Single changes to a minibinder for an Acinetobacter DUF1524 protein

The starting design is a 67-residue minibinder, four strands followed by two helices, set against a mostly helical surface of a DUF1524 domain-containing protein from Acinetobacter.

Target sequence: MSRVEKIYENIKANNEHLQDEVHLFFHLVMDSDFEEITESRFTSVFLIKMFYAFFRGANIDMILSEIRSLENPDINYKRMKPPTLFKYMPLMGLWHKHFEQIGLSSMSLNIKSQINSNPNFFKDFINIYNDPNLTLNEKSSELAYLSSTKQYLDRIESGKLTGEWIIYHIHNQKNYYLNIGKHSDGDSILAEEIREIALFEFPQFRGEIPLFE

Starting design: MMFKMEIGDANIYALPRIDENGENIVKVYVIYDGEIYTSAQPLEDVKRDEAKFGRAVLEAYDKAVNR

Every structure and binding outcome here is a computer prediction, with nothing measured. The binder's second strand runs past target Asp20, Glu21, Tyr152 and Asp61, while its first strand lies against target Phe121, Phe122 and Phe125. Its N-terminal loop also reaches the target, and its second helix covers a surface that includes target Tyr129, Ser140 and Thr149. Each trial changes the baseline, the best design so far, and is compared with it.

The first trial changes binder isoleucine 31 to glycine, and the variant is predicted to bind worse. The isoleucine, on the third strand, rests against target Asp20. Glycine removes that side chain and is a poor strand former, so the sheet may suffer too, but the variant cannot be placed on the target reliably enough to tell.

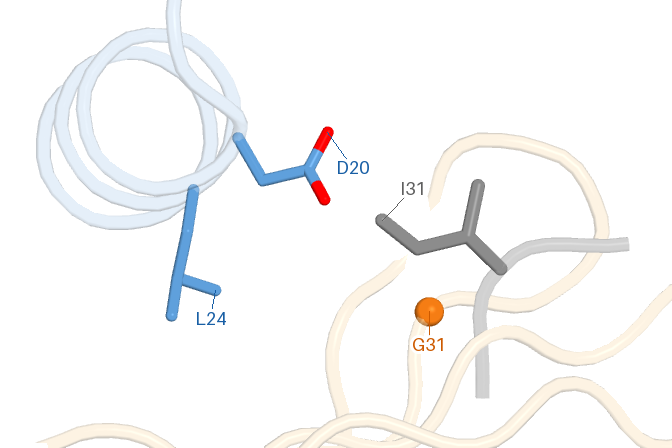
Isoleucine 31 to glycine beside target Asp20 and Leu24, with the old side chain in gray, the new residue in orange and target residues in blue. Only one of the repeated predictions is pictured each time, with dashes for its possible hydrogen bonds; the text follows the consensus of the predictions, so the two can differ.

Changing proline 16 to glycine leaves predicted binding about the same. This second-strand position only grazes target Asn59 and Tyr152 with either residue, so the ring seems to add little to the interface. The proline stays.

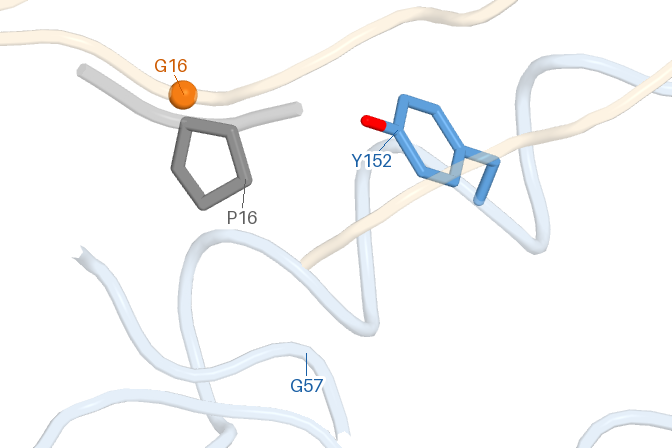
Proline 16 to glycine, with target Gly57 and Tyr152.

Leucine 58 to isoleucine, in the second helix, is computed to be neutral. Leucine sits against target Lys139, Ser140 and Leu143, and isoleucine keeps these while also reaching Tyr129 and Leu136. The longer list of neighbors brings no advantage, perhaps because the two isomers bury a similar amount of nonpolar surface.

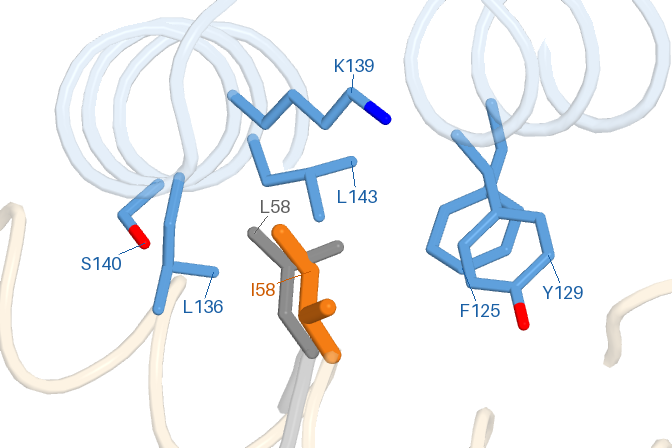
Leucine 58 to isoleucine among target Tyr129, Leu136, Lys139, Ser140 and Leu143.

In the same helix, phenylalanine 53 to arginine gives a predicted loss. The ring lies against target Thr149, whereas the arginine variant has no dependable placement. A plausible reading is that this spot suits a flat nonpolar group better than a flexible, charged one that is costly to take out of water.

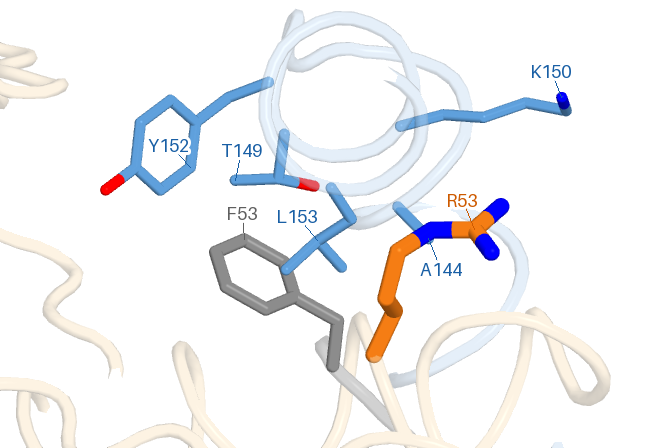
Phenylalanine 53 to arginine, near target Thr149, Tyr152 and Leu153.

Isoleucine 18 to glutamate makes little difference to the prediction. The second-strand isoleucine leans on target Asp61 and hydrogen-bonds to it through the backbone, while glutamate hardly meets it, as might be expected of two acids. Elsewhere, binder Met1 trades target Gly57 and Met107 for Arg155 and Ile156, and binder Tyr13 loses its contact with target Asp20 but gains a hydrogen bond to Glu21. These shifts may roughly cancel.

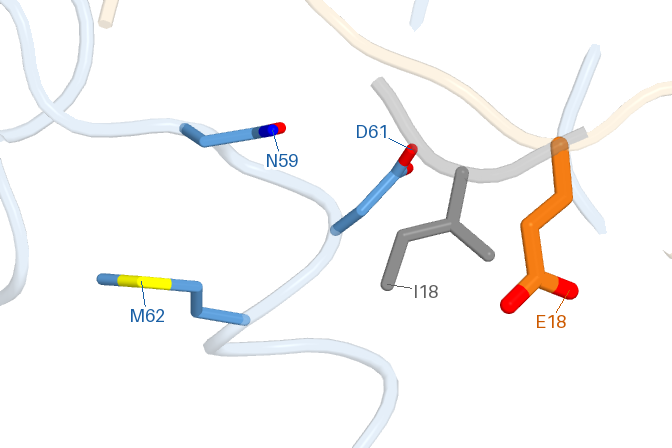
Isoleucine 18 to glutamate, with target Asn59, Asp61 and Met62.

In the N-terminal loop, phenylalanine 3 to valine is predicted to bind about as well as the baseline. Phenylalanine contacts target Tyr152, and valine contacts both Tyr152 and Ile111, while binder Leu43 comes away from target Ile156. An aromatic ring appears dispensable here.

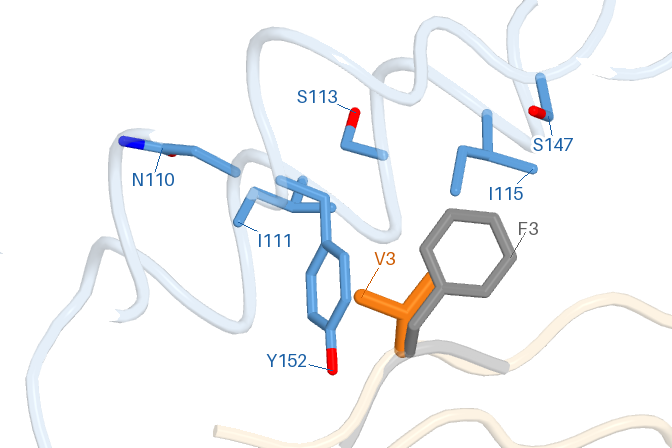
Phenylalanine 3 to valine, facing target Ile111, Ile115 and Tyr152.

Glutamate 6 to leucine brings neither a predicted gain nor a loss. This first-strand glutamate only brushes target Phe121, and leucine has similarly glancing contact with Phe121 and Asn116. The position is probably too peripheral for a hydrophobic side chain to bury much.

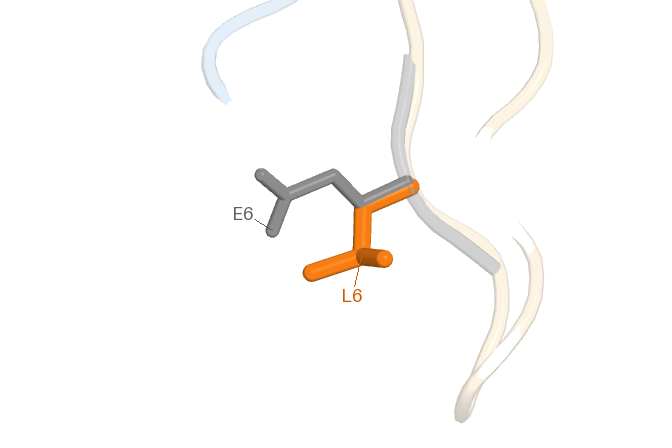
Glutamate 6 to leucine, with no target residue near enough to draw.

Leucine 43 to valine, in the first helix, is also computed to be neutral. Leucine reaches target Ile156, while the shorter valine has no consistent partner on the target, suggesting that this contact is worth little. The starting design is still the baseline.

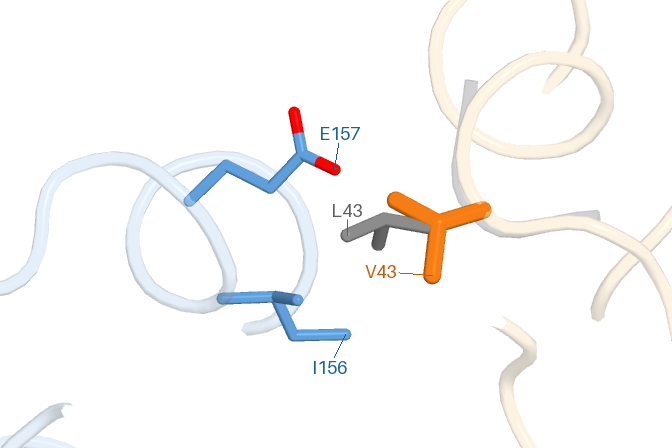
Leucine 43 to valine, with target Ile156 and Glu157.

Back in the loop, phenylalanine 3 to leucine is predicted to bind better and becomes the baseline. Leucine keeps the contact with target Tyr152 and adds Ile111 and Ile115, so its branched aliphatic end may fit this nonpolar patch better than a rigid ring. The interface adjusts more widely too: binder Ile12 meets target Phe125 and binder Leu15 meets target Leu28, although binder Glu50 loses its hydrogen bond to the backbone of target Lys150. The benefit need not be entirely local.

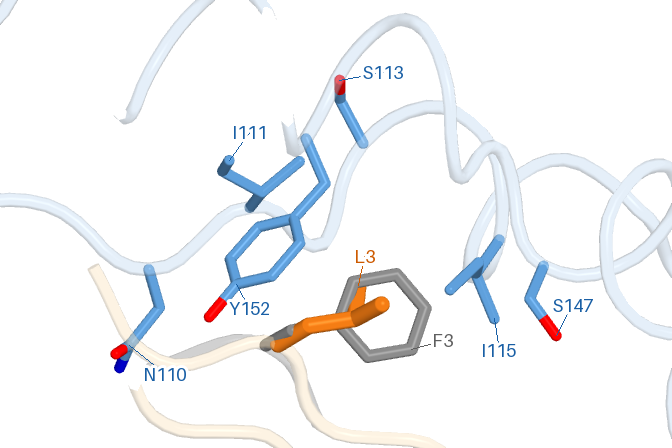
Phenylalanine 3 to leucine, facing target Ile111, Ile115 and Tyr152.

With Leu3 in place, arginine 17 to leucine is computed to be unfavorable. The arginine extends from the second strand to form a salt bridge with target Asp61, which leucine cannot do. Leaving that carboxylate without its partner is the likely cost, though how the variant would sit is uncertain.

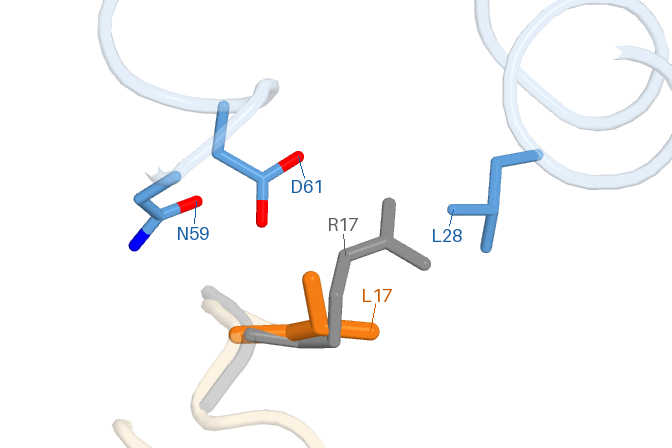
Arginine 17 to leucine, with the variant laid onto the earlier design's pose beside target Leu28, Asn59 and Asp61.

Leucine 3 to isoleucine leaves the prediction essentially level. Isoleucine holds on to target Ile111 and Tyr152 but misses Ile115. Elsewhere, binder Leu15 leaves target Leu28, and binder Arg55 gains a hydrogen bond to target Asn137. The Ile115 contact therefore looks optional, though leucine remains in the baseline.

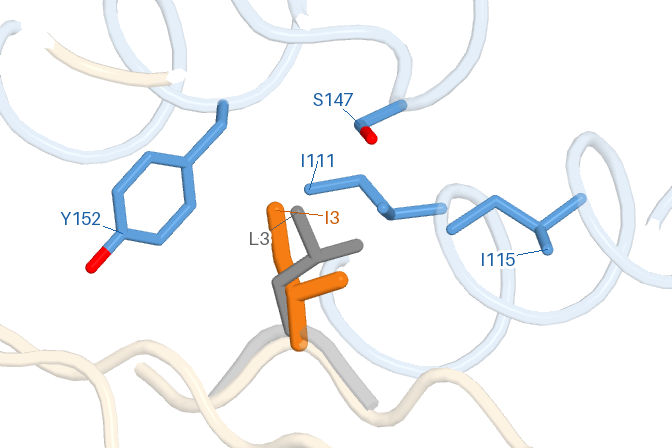
Leucine 3 to isoleucine, with target Ile111, Ile115, Ser147 and Tyr152.

On the second strand, alanine 14 to methionine gives a predicted loss. Alanine both nestles against target Tyr152 and hydrogen-bonds to it through the backbone. Methionine retains the hydrogen bond but loses the packing, and binder Ile12 parts from target Phe125. A longer side chain making less contact suggests that it does not fit the space beside the tyrosine.

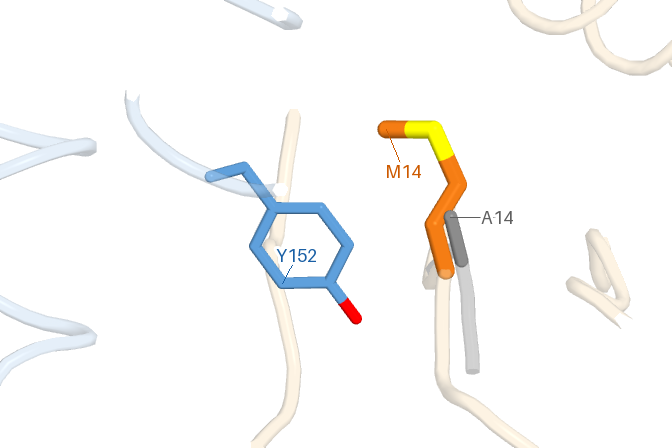
Alanine 14 to methionine beside target Tyr152.

With alanine 14 to phenylalanine, the design is again predicted to bind worse. The ring does lie against target Tyr152, but now the backbone hydrogen bond is gone, and binder Met1 loses its own backbone hydrogen bonds to target Gly57 and Tyr152. New contacts along the second helix do not make up the difference. Bulk here seems to disturb the close approach of the binder's main chain.

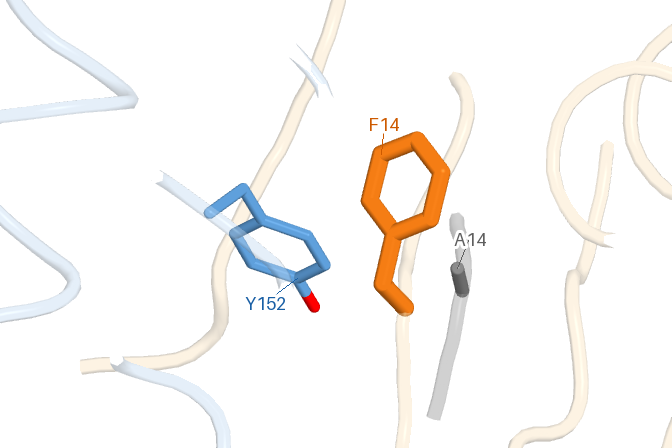
Alanine 14 to phenylalanine beside target Tyr152.

Isoleucine 7 to valine is computed to be favorable and joins Leu3 in the baseline. From the first strand, isoleucine contacts target Phe121, Phe122, Phe125 and Ile126. Valine keeps all but Phe121, and binder Met1 loses touch with target Met107. The contacts alone do not explain the gain, although a slightly smaller side chain that still favors a strand may settle more easily against this cluster.

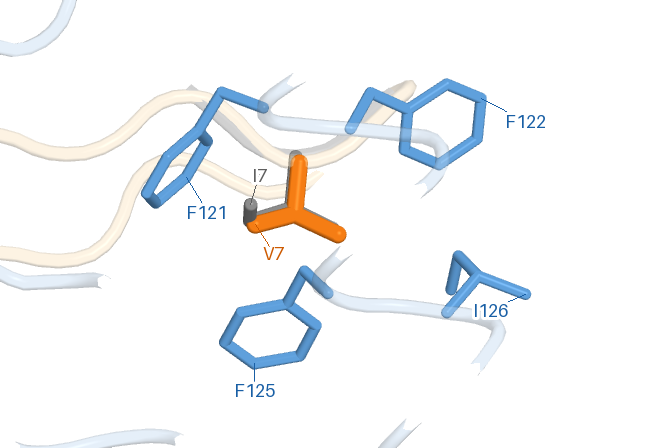
Isoleucine 7 to valine among target Phe121, Phe122, Phe125 and Ile126.

On that background, leucine 3 to valine makes no appreciable predicted difference, so leucine stays. Valine again contacts target Ile111 and Tyr152 without reaching Ile115. It has now matched phenylalanine in one setting and leucine in another, even though leucine outranked phenylalanine, which cautions against reading a strict order into the aliphatic residues here.

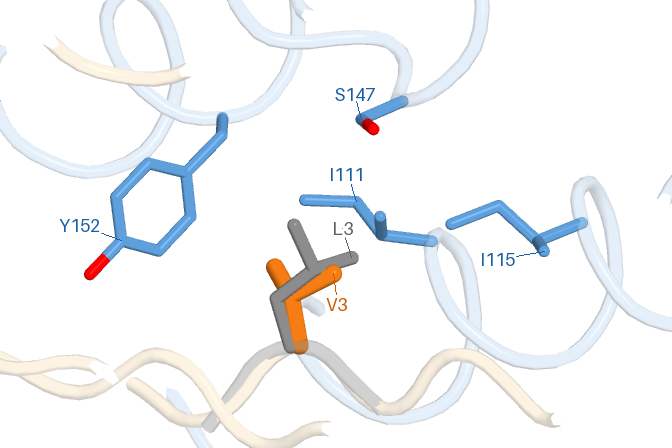
Leucine 3 to valine, with target Ile111, Ile115, Ser147 and Tyr152.

A predicted loss follows from changing valine 7 to glutamate. Valine's contacts with target Phe122, Phe125 and Ile126 disappear, and glutamate finds no lasting replacement. Contacts shift elsewhere as well, with binder Ile12 and Leu15 gaining partners while Met1 loses some. Presumably the carboxylate is better off in water than against a hydrophobic patch with no charge to balance it.

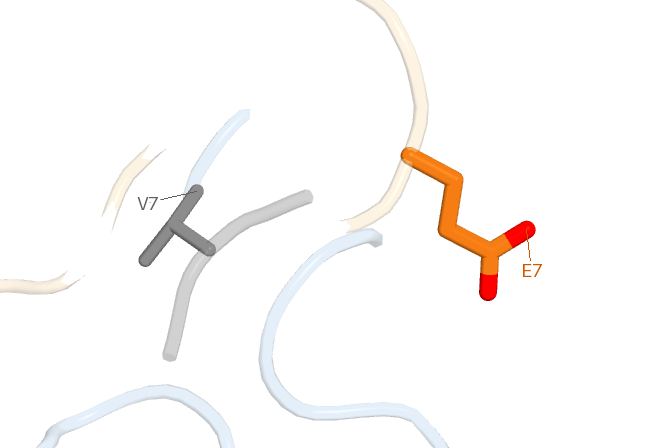
Valine 7 to glutamate, with the old binder laid onto the new pose and no target residue near enough to draw.

Alanine 14 to proline is predicted to bind far better, and the change is kept. Like alanine, proline sits against target Tyr152 and makes a backbone hydrogen bond to it, necessarily through its carbonyl, since it has no amide hydrogen. The visible difference is at the binder's N-terminus. Met1 gives up target Gly57, Ile111 and Tyr152 to lie against Phe55 and form a main-chain hydrogen bond with Arg56, while binder Met2 pairs its backbone with that of target Phe55. The compact ring may fix the strand in a suitable shape without the bulk of methionine or phenylalanine, and the rearranged terminus may contribute, but the local contacts do not account for so large a gain.

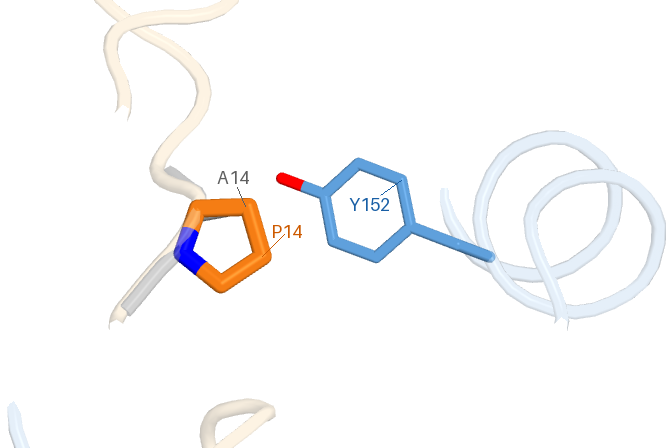
Alanine 14 to proline beside target Tyr152.

The best design overall carries phenylalanine 3 to leucine, isoleucine 7 to valine and alanine 14 to proline. It is predicted to bind far better than the start, and its interface is modelled with confidence.

Final design: MMLKMEVGDANIYPLPRIDENGENIVKVYVIYDGEIYTSAQPLEDVKRDEAKFGRAVLEAYDKAVNR

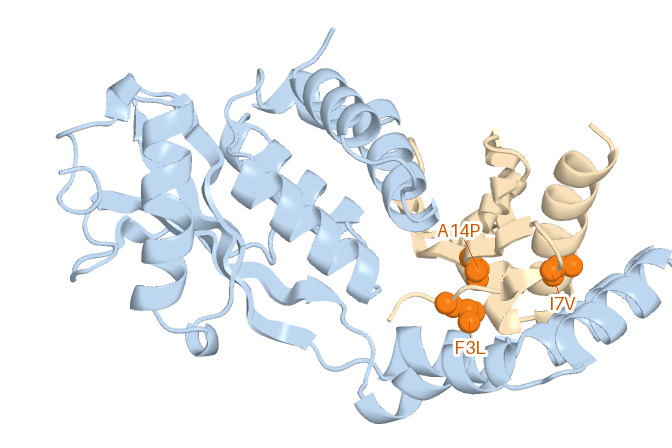
The whole final complex, with the target in pale blue, the binder in pale orange and the side chains that differ from the start as orange spheres.

Against this target, the predictions favor nonpolar side chains of modest size at three binder positions. Position 14, beside target Tyr152, does best with proline, followed by alanine. Position 7 favors valine against target Phe122, Phe125 and Ile126. Position 3 suits leucine against target Ile111 and Tyr152, with isoleucine and valine as comparable substitutes. The predictions also favor keeping binder Arg17 opposite target Asp61, Ile31 in the sheet and Phe53 against target Thr149, although each of these rests on a single replacement whose placement is uncertain.

Binder positions 6, 16, 18, 43 and 58 tolerate the one change tried at each. Other modelled contacts go untested, including the salt bridges from binder Lys4 and Lys47 to target Glu21 and Glu157, and the end of the second helix around target Tyr129. What the predictions disfavor is bulk at position 14, an acid at 7, arginine in place of the ring at 53, glycine at 31, and a nonpolar residue in place of the positive charge at 17.